Shaping a minibinder for a DUF2132 domain-containing protein

This site on a DUF2132 domain-containing protein poses a mixed chemical problem. Aromatic rings, which favor burial, lie among arginines, an aspartate and amide side chains, which need water or polar partners. A binder has to accommodate both kinds at close quarters.

Target sequence: MKSIDPLHGVTLEAILTQLVAHYGWPELGQRIRIRCFNFDASIPSSLKFLRRTPWARQQVEDLYRDYVRQTAPQVRPPDSGTPAPEA

Starting minibinder, 91 residues: SKLKKFLKKTFGKTGDKKLRKAVKKLSENPSYENLMEVIMTTIEVPLSDIKEQLEIMKKTASEEARIKFFKEEIKAAKKIIKKLIKAFENQ

Folding the sequences together gives this model.
């Protein structure tokens, strides 16, 4: 049950909150090019947009799956030989 | 100032380097030249983003939904620009 789908049991608000905490609004808006992440960005306004916008919500959910894979301790050891530069 | 507060609230979280630079210049030196740079960048950035989102929408959304999305995004850009000009004129 656990670890089958990273989205299982996770609300959209929790997803967005974690992505904002990890990436910050600037980087999130570069990765997902929607207005609510670049202009007057906030959790409440972004949730409102994402809840009514399935194509944008899918992008956020896909990024969250990538985020979980990258931060899962058993999946990605810290000693990989070719990390991308961090900004 | 009302201009600096508006710029921070509206643009302070953007990751677009060109827009951030233009906004910083306007905040530090409120000139018409710097205002125009922010206006033009505020048009340019959403237009590029709209093009990308419209391509993504082809897979899951009707043409009517894509036109509606485009219209709403243009309306939002106009609203931001109107508020920016007002904030500039009122400082």
């Amino acid at each position: 049950m656990k670890s089958i789908d990273p989205l299982h049991g996770v609300t959209l608000e929790a997803i967005l909150t974690q992505l904002v905490a990890h990436y910050g609004w600037p980087e999130l808006g570069q990765r997902i090019r929607i207005r609510c992440f670049n202009f007057d960005a906030s959790i409440p306004s972004s949730l409102k947009f994402l809840r009514r916008t399935p194509w944008a919500r899918q992008q956020v959910e896909d990024l969250y799956r990538d985020y979980v894979r990258q931060t899962a301790p058993q999946v990605r050891p810290p000693d990989s030989g070719t990390p991308a530069p961090e900004a | 100032s009302k201009l600096k507060k508006f710029l921070k609230k509206t643009f302070g979280k953007t990751g677009d380097k060109k827009l951030r630079k233009a906004v910083k210049k306007l905040s530090e030196n409120p000139s018409y030249e710097n205002l125009m740079e922010v206006i033009m960048t505020t048009i340019e950035v959403p237009l590029s983003d709209i093009k990308e989102q419209l391509e993504i929408m082809k897979k899951t959304a009707s043409e009517e939904a894509r036109i509606k999305f485009f219209k709403e995004e243009i309306k939002a850009a106009k609203k931001i620009i109107k508020k920016l000009i007002k904030a500039f004129e009122n400082q």

All structures and outcomes here are computed from models of the interface, not measured. Each step alters the parent, meaning the best design so far, and every substitution is in the binder.

What does T14V/M40K/D49L/Q53N do? Loop residue T14 hydrogen-bonds to target N38. In helix 3, M40 has no steady partner, D49 forms a salt bridge with target R33, and Q53 lies against target R33, I34 and W55 while hydrogen-bonding to the R33 backbone and Q59. The result is a predicted loss, so the parent stays. The variant cannot be placed reliably, perhaps because it gives up polar contacts, but no single substitution can be blamed.

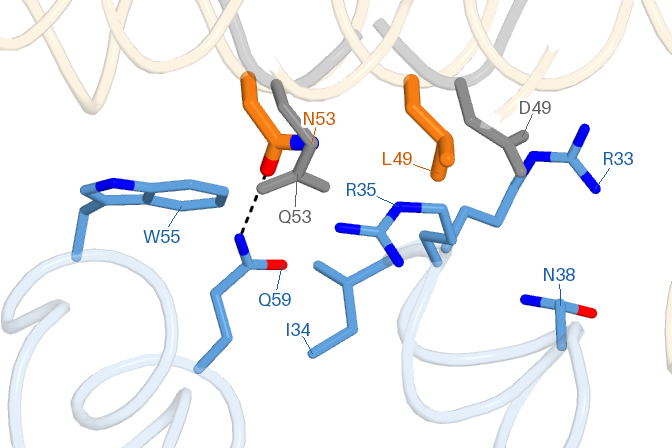
Q53N and D49L near target R33, I34, W55 and Q59, with old side chains gray, new ones orange and target residues blue. Each close-up shows one of several predicted models, with close polar atoms joined by dashes; only those that persist from model to model count as bonds in the text.

How does I56K fare, where helix 3 rests against target Q59? It is predicted to diminish binding. No dependable pose emerges, and the likely cost is a charge placed at a nonpolar packing position.

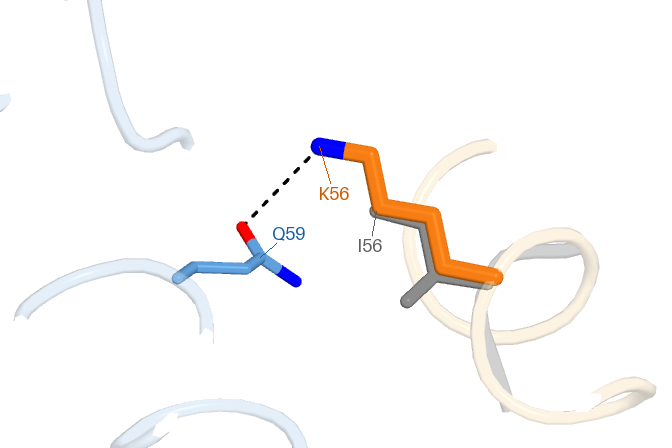
I56K beside target Q59.

What follows from K9Y/G15F/Q53M/E73D? K9 in helix 1 pairs with target D40, and E73 in helix 4 with target R35. Loop residue G15 grazes target P26, Q30 and N38, while Q53 bonds to target R33 and Q59. The predicted effect is strongly negative. The binding geometry becomes uncertain, plausibly because polar links are disturbed and the loop is crowded.

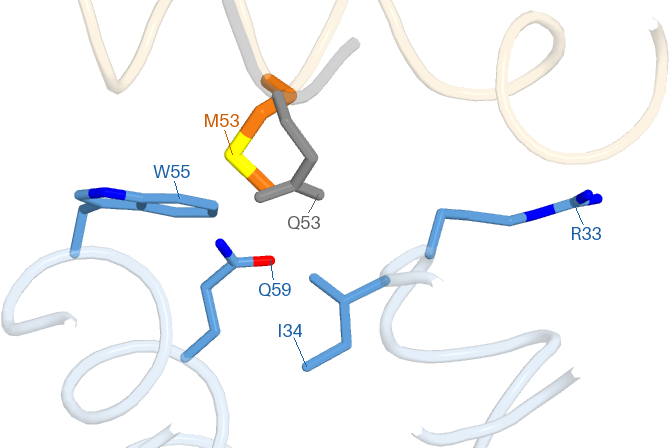
Q53M laid onto the parent's pose, near target R33, I34, W55 and Q59.

What if D49F puts a ring in place of the helix 3 aspartate paired with target R33? The predicted gain is large, and this variant becomes the parent. Binder F49 lies against target R33, I34, R35 and N38, suggesting that broad packing outweighs the salt bridge. Arginine has a hydrocarbon stem and a flat charged tip, both good partners for a ring. Elsewhere, binder T14 now packs against target N38, and binder G15 and S48 gain hydrogen bonds to target Q30 and R33, respectively.

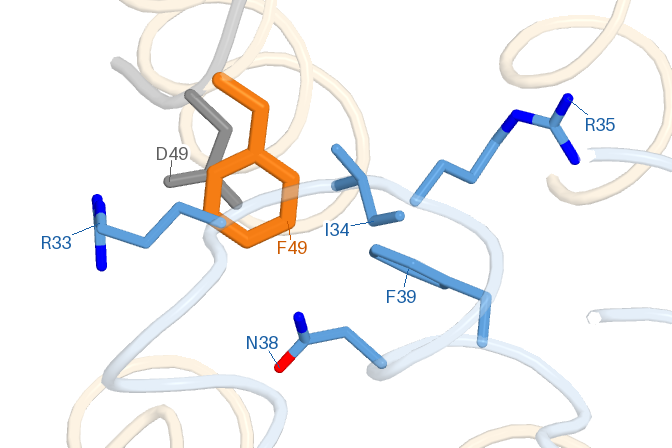
D49F among target R33, I34, R35, N38 and F39.

What comes of D16E, which lengthens a loop residue that only brushes target Q30, R33 and N38? It is predicted to destabilize the complex greatly, leaving no reliable pose. Such light contacts do not explain so large an effect.

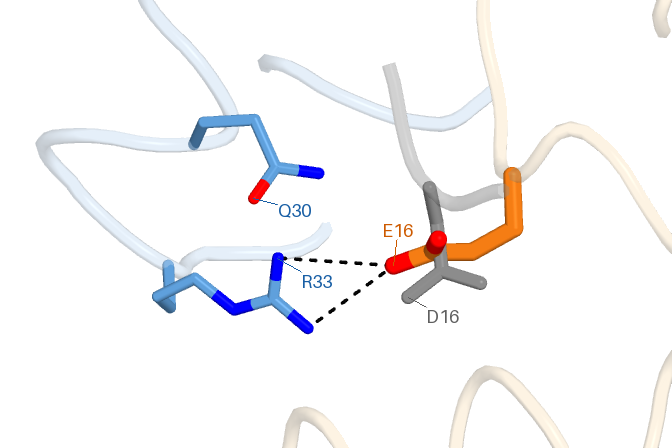
D16E near target Q30 and R33.

How does the loop respond to K13N/T14P? K13 rests on target W25 and A41 and bonds to the A41 backbone, while T14 engages target N38. A large predicted loss follows. The binder's placement is unresolved; proline may distort the loop, and asparagine may fall short of lysine's partners.

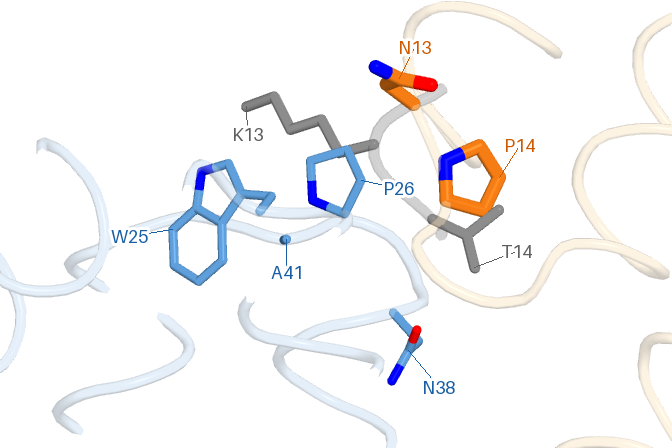
K13N and T14P near target W25, P26, N38 and A41.

What about D16E/T60S? It combines the same loop extension with a change at T60 in helix 3, which skims target W55. The predicted effect is strongly negative, with no trustworthy pose. D16E alone did similar harm, so little can be learned about T60S.

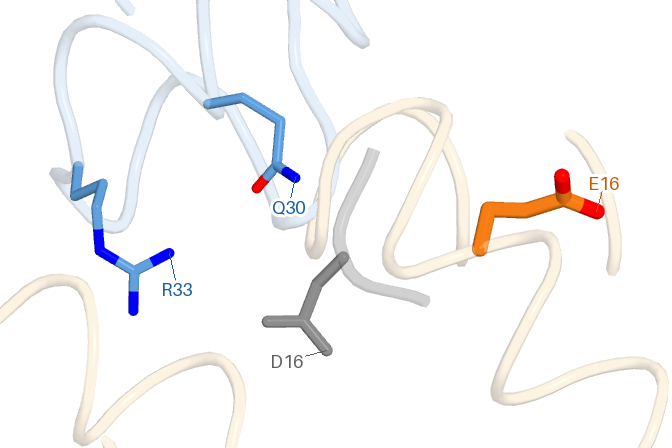
D16E laid onto the parent's pose, beside target Q30 and R33.

Where does F11I/Q53T lead? F11 in helix 1 meets target F39, and Q53 contacts target R33, I34 and Q59. The pair is predicted to diminish binding sharply. I11 still reaches target F39, but T53 only grazes target W55, perhaps being too short for the old hydrogen bonds. Some contacts form elsewhere, but binder K9 loses target D40, and K13 its bond to target A41.

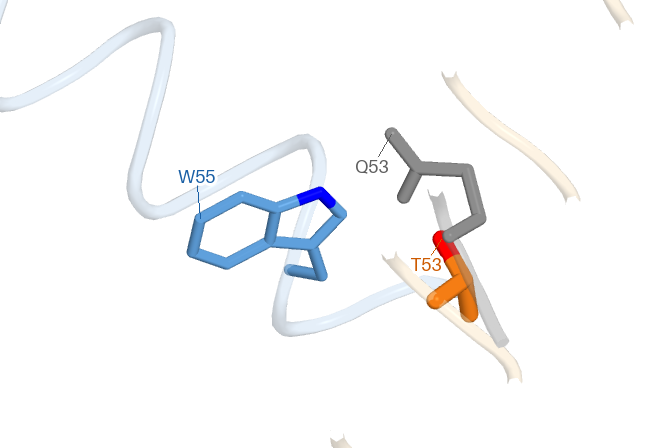
Q53T near target W55, with the parent laid onto the new pose.

What happens with L19K/V45L/F49L/M57R? L19 in helix 2 and V45 in helix 3 touch target F39, binder F49 covers the patch around target R33, and M57 meets target W55. The predicted loss is large. No clear pose results, possibly because charges now face aromatic packing sites and the ring at position 49 is gone.

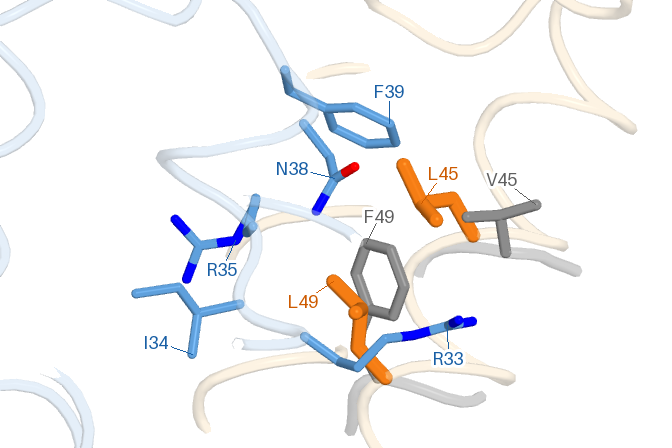
F49L and V45L near target R33, I34, R35, N38 and F39.

How does Q53N/F69H compare? It shortens the amide bonded to target R33 and Q59, and changes a helix 4 ring lying against the target's own F49 and W55. It is predicted to boost binding, and both substitutions carry forward. N53 keeps those hydrogen bonds and meets target W55, while H69 keeps its aromatic neighbors. Binder D16 gains a salt bridge to target R33, though S48 loses its bond there. Retaining an amide probably matters, but neither substitution is tested alone.

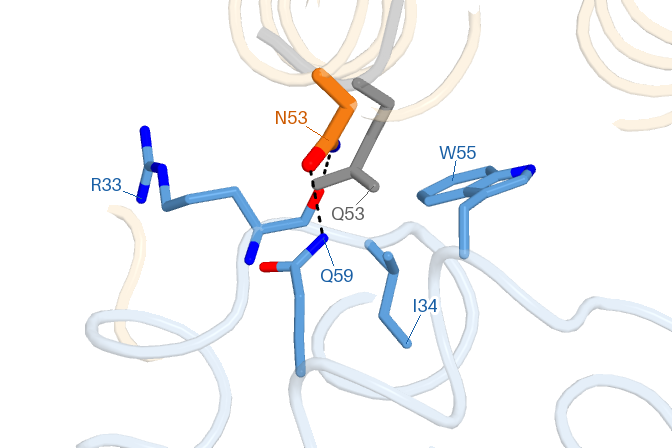
Q53N among target R33, I34, W55 and Q59.

What is the effect of T10V, at a helix 1 residue whose backbone bonds to that of target D40? Predicted binding is essentially unchanged, and the parent stays. The bond persists, presumably because it does not need the side chain.

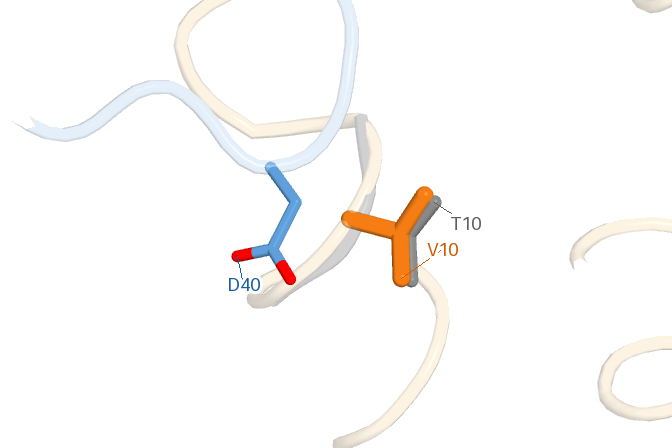
T10V beside target D40.

What does K24E/F49I bring? K24 in helix 2 has no lasting target contact, whereas binder F49 spans target R33, I34, R35 and N38. The pair is predicted to destabilize the complex markedly. I49 misses target R35, and the loop loses its T14 contacts and D16 salt bridge. The smaller, branched side chain probably covers the patch poorly, although the charge reversal may contribute.

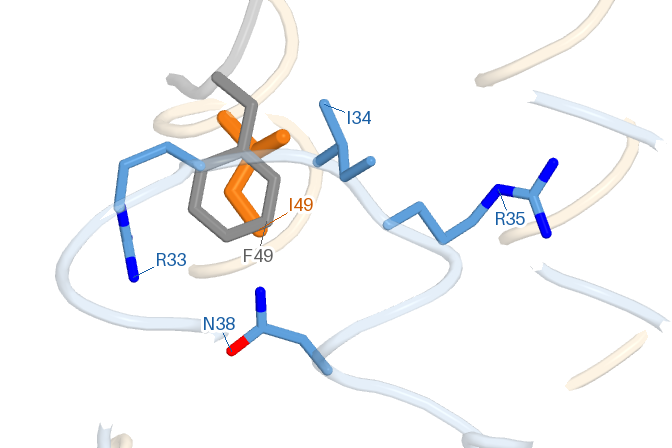
F49I against target R33, I34, R35 and N38.

How does T10V/K13G/G15S/F49D turn out? T10 bonds to target D40, K13 touches target W25 and A41, G15 bonds to target Q30, and binder F49 covers the patch around target R33. The predicted effect is strongly negative. The pose is uncertain, and undoing the phenylalanine substitution is a likely contributor.

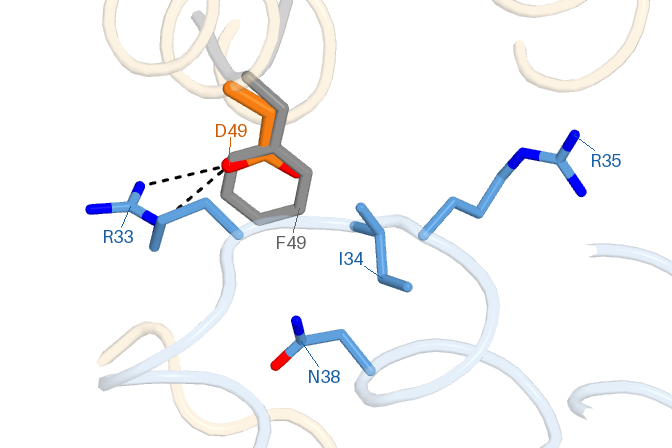
F49D near target R33, I34, R35 and N38.

What of F11M/K13R/D16E/F49Y, all chemically conservative? F11 meets target F39, K13 meets target W25 and A41, and binder D16 and F49 both engage target R33. There is a large predicted loss, without a dependable pose. D16E could account for it, so tyrosine cannot be judged separately.

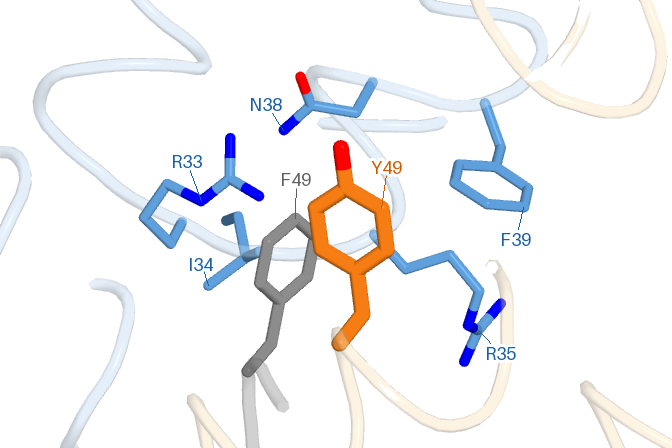
F49Y near target R33, I34, R35, N38 and F39.

What results from T10V/K13N/P46I/K68A? T10 bonds to target D40, K13 contacts target W25 and A41, P46 in helix 3 touches target F39, and K68 in helix 4 has no steady partner. The predicted effect is positive, making this the parent. V10 keeps the backbone bond, N13 retains only target W25, and I46 sits against target F39. Binder S48 regains its bond to target R33, while loop bonds to target N38 and Q30 disappear. Isoleucine may suit the helix and the neighboring ring better than proline, but its contribution is not isolated.

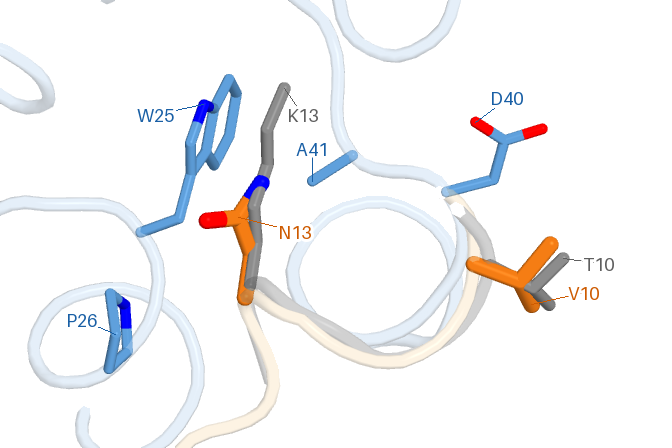
K13N and T10V near target W25, P26, D40 and A41.

What does E72Y do to a helix 4 position that forms a salt bridge with target R52? The predicted effect is about neutral, and the parent stays. Y72 only brushes target R35, while binder V10 gains packing against target D40, possibly offsetting the lost bridge.

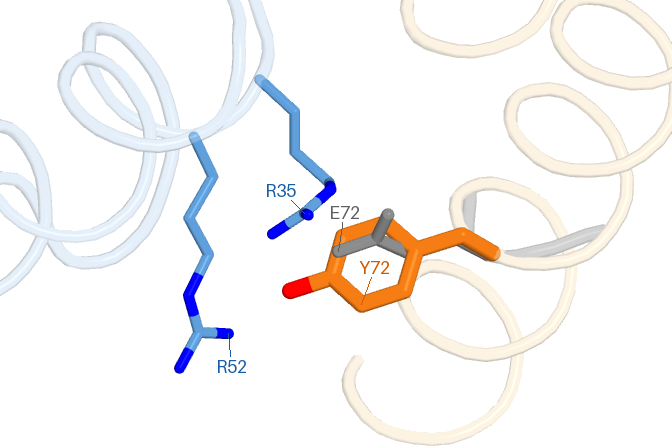
E72Y near target R35 and R52.

The best design overall carries T10V/K13N/P46I/K68A together with D49F and Q53N/F69H. Its interface is modelled with confidence, and its predicted gain over the start is large.

Final sequence: SKLKKFLKKVFGNTGDKKLRKAVKKLSENPSYENLMEVIMTTIEVILSFIKENLEIMKKTASEEARIAHFKEEIKAAKKIIKKLIKAFENQ

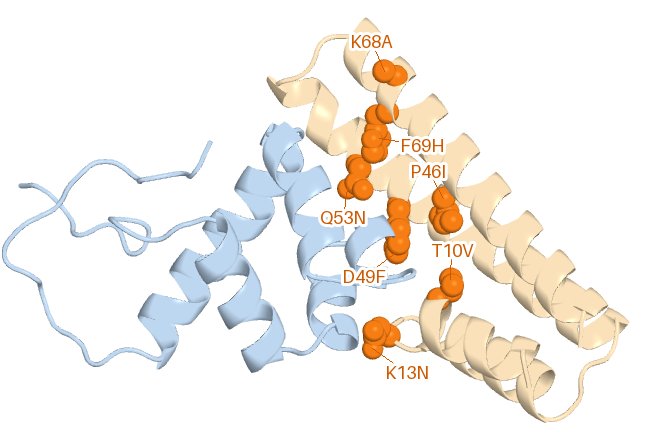
The whole final complex, with the target pale blue, the binder pale orange and side chains that differ from the start as orange spheres.

The predictions most clearly favor phenylalanine at binder position 49, spread across target R33, I34, R35 and N38. They also favor an amide at position 53 that can bond to the backbone of target R33. In the best model, binder F11, L19, T42, V45, I46 and I80 give target F39 a largely nonpolar enclosure, and binder N53, M57 and H69 cover target W55. Binder K9, E52, E72 and E73 supply opposite charges for target D40, R33, R52 and R35, respectively, although the bridge from position 72 appears dispensable. Position 10 works through its backbone and accepts threonine or valine.

The predictions disfavor glutamate at binder position 16 and lysine at 56. Less certainly, since these came in combinations, they argue against smaller side chains at 49, losing the amide at 53, proline at 14, and charges at the nonpolar positions facing target F39 and W55.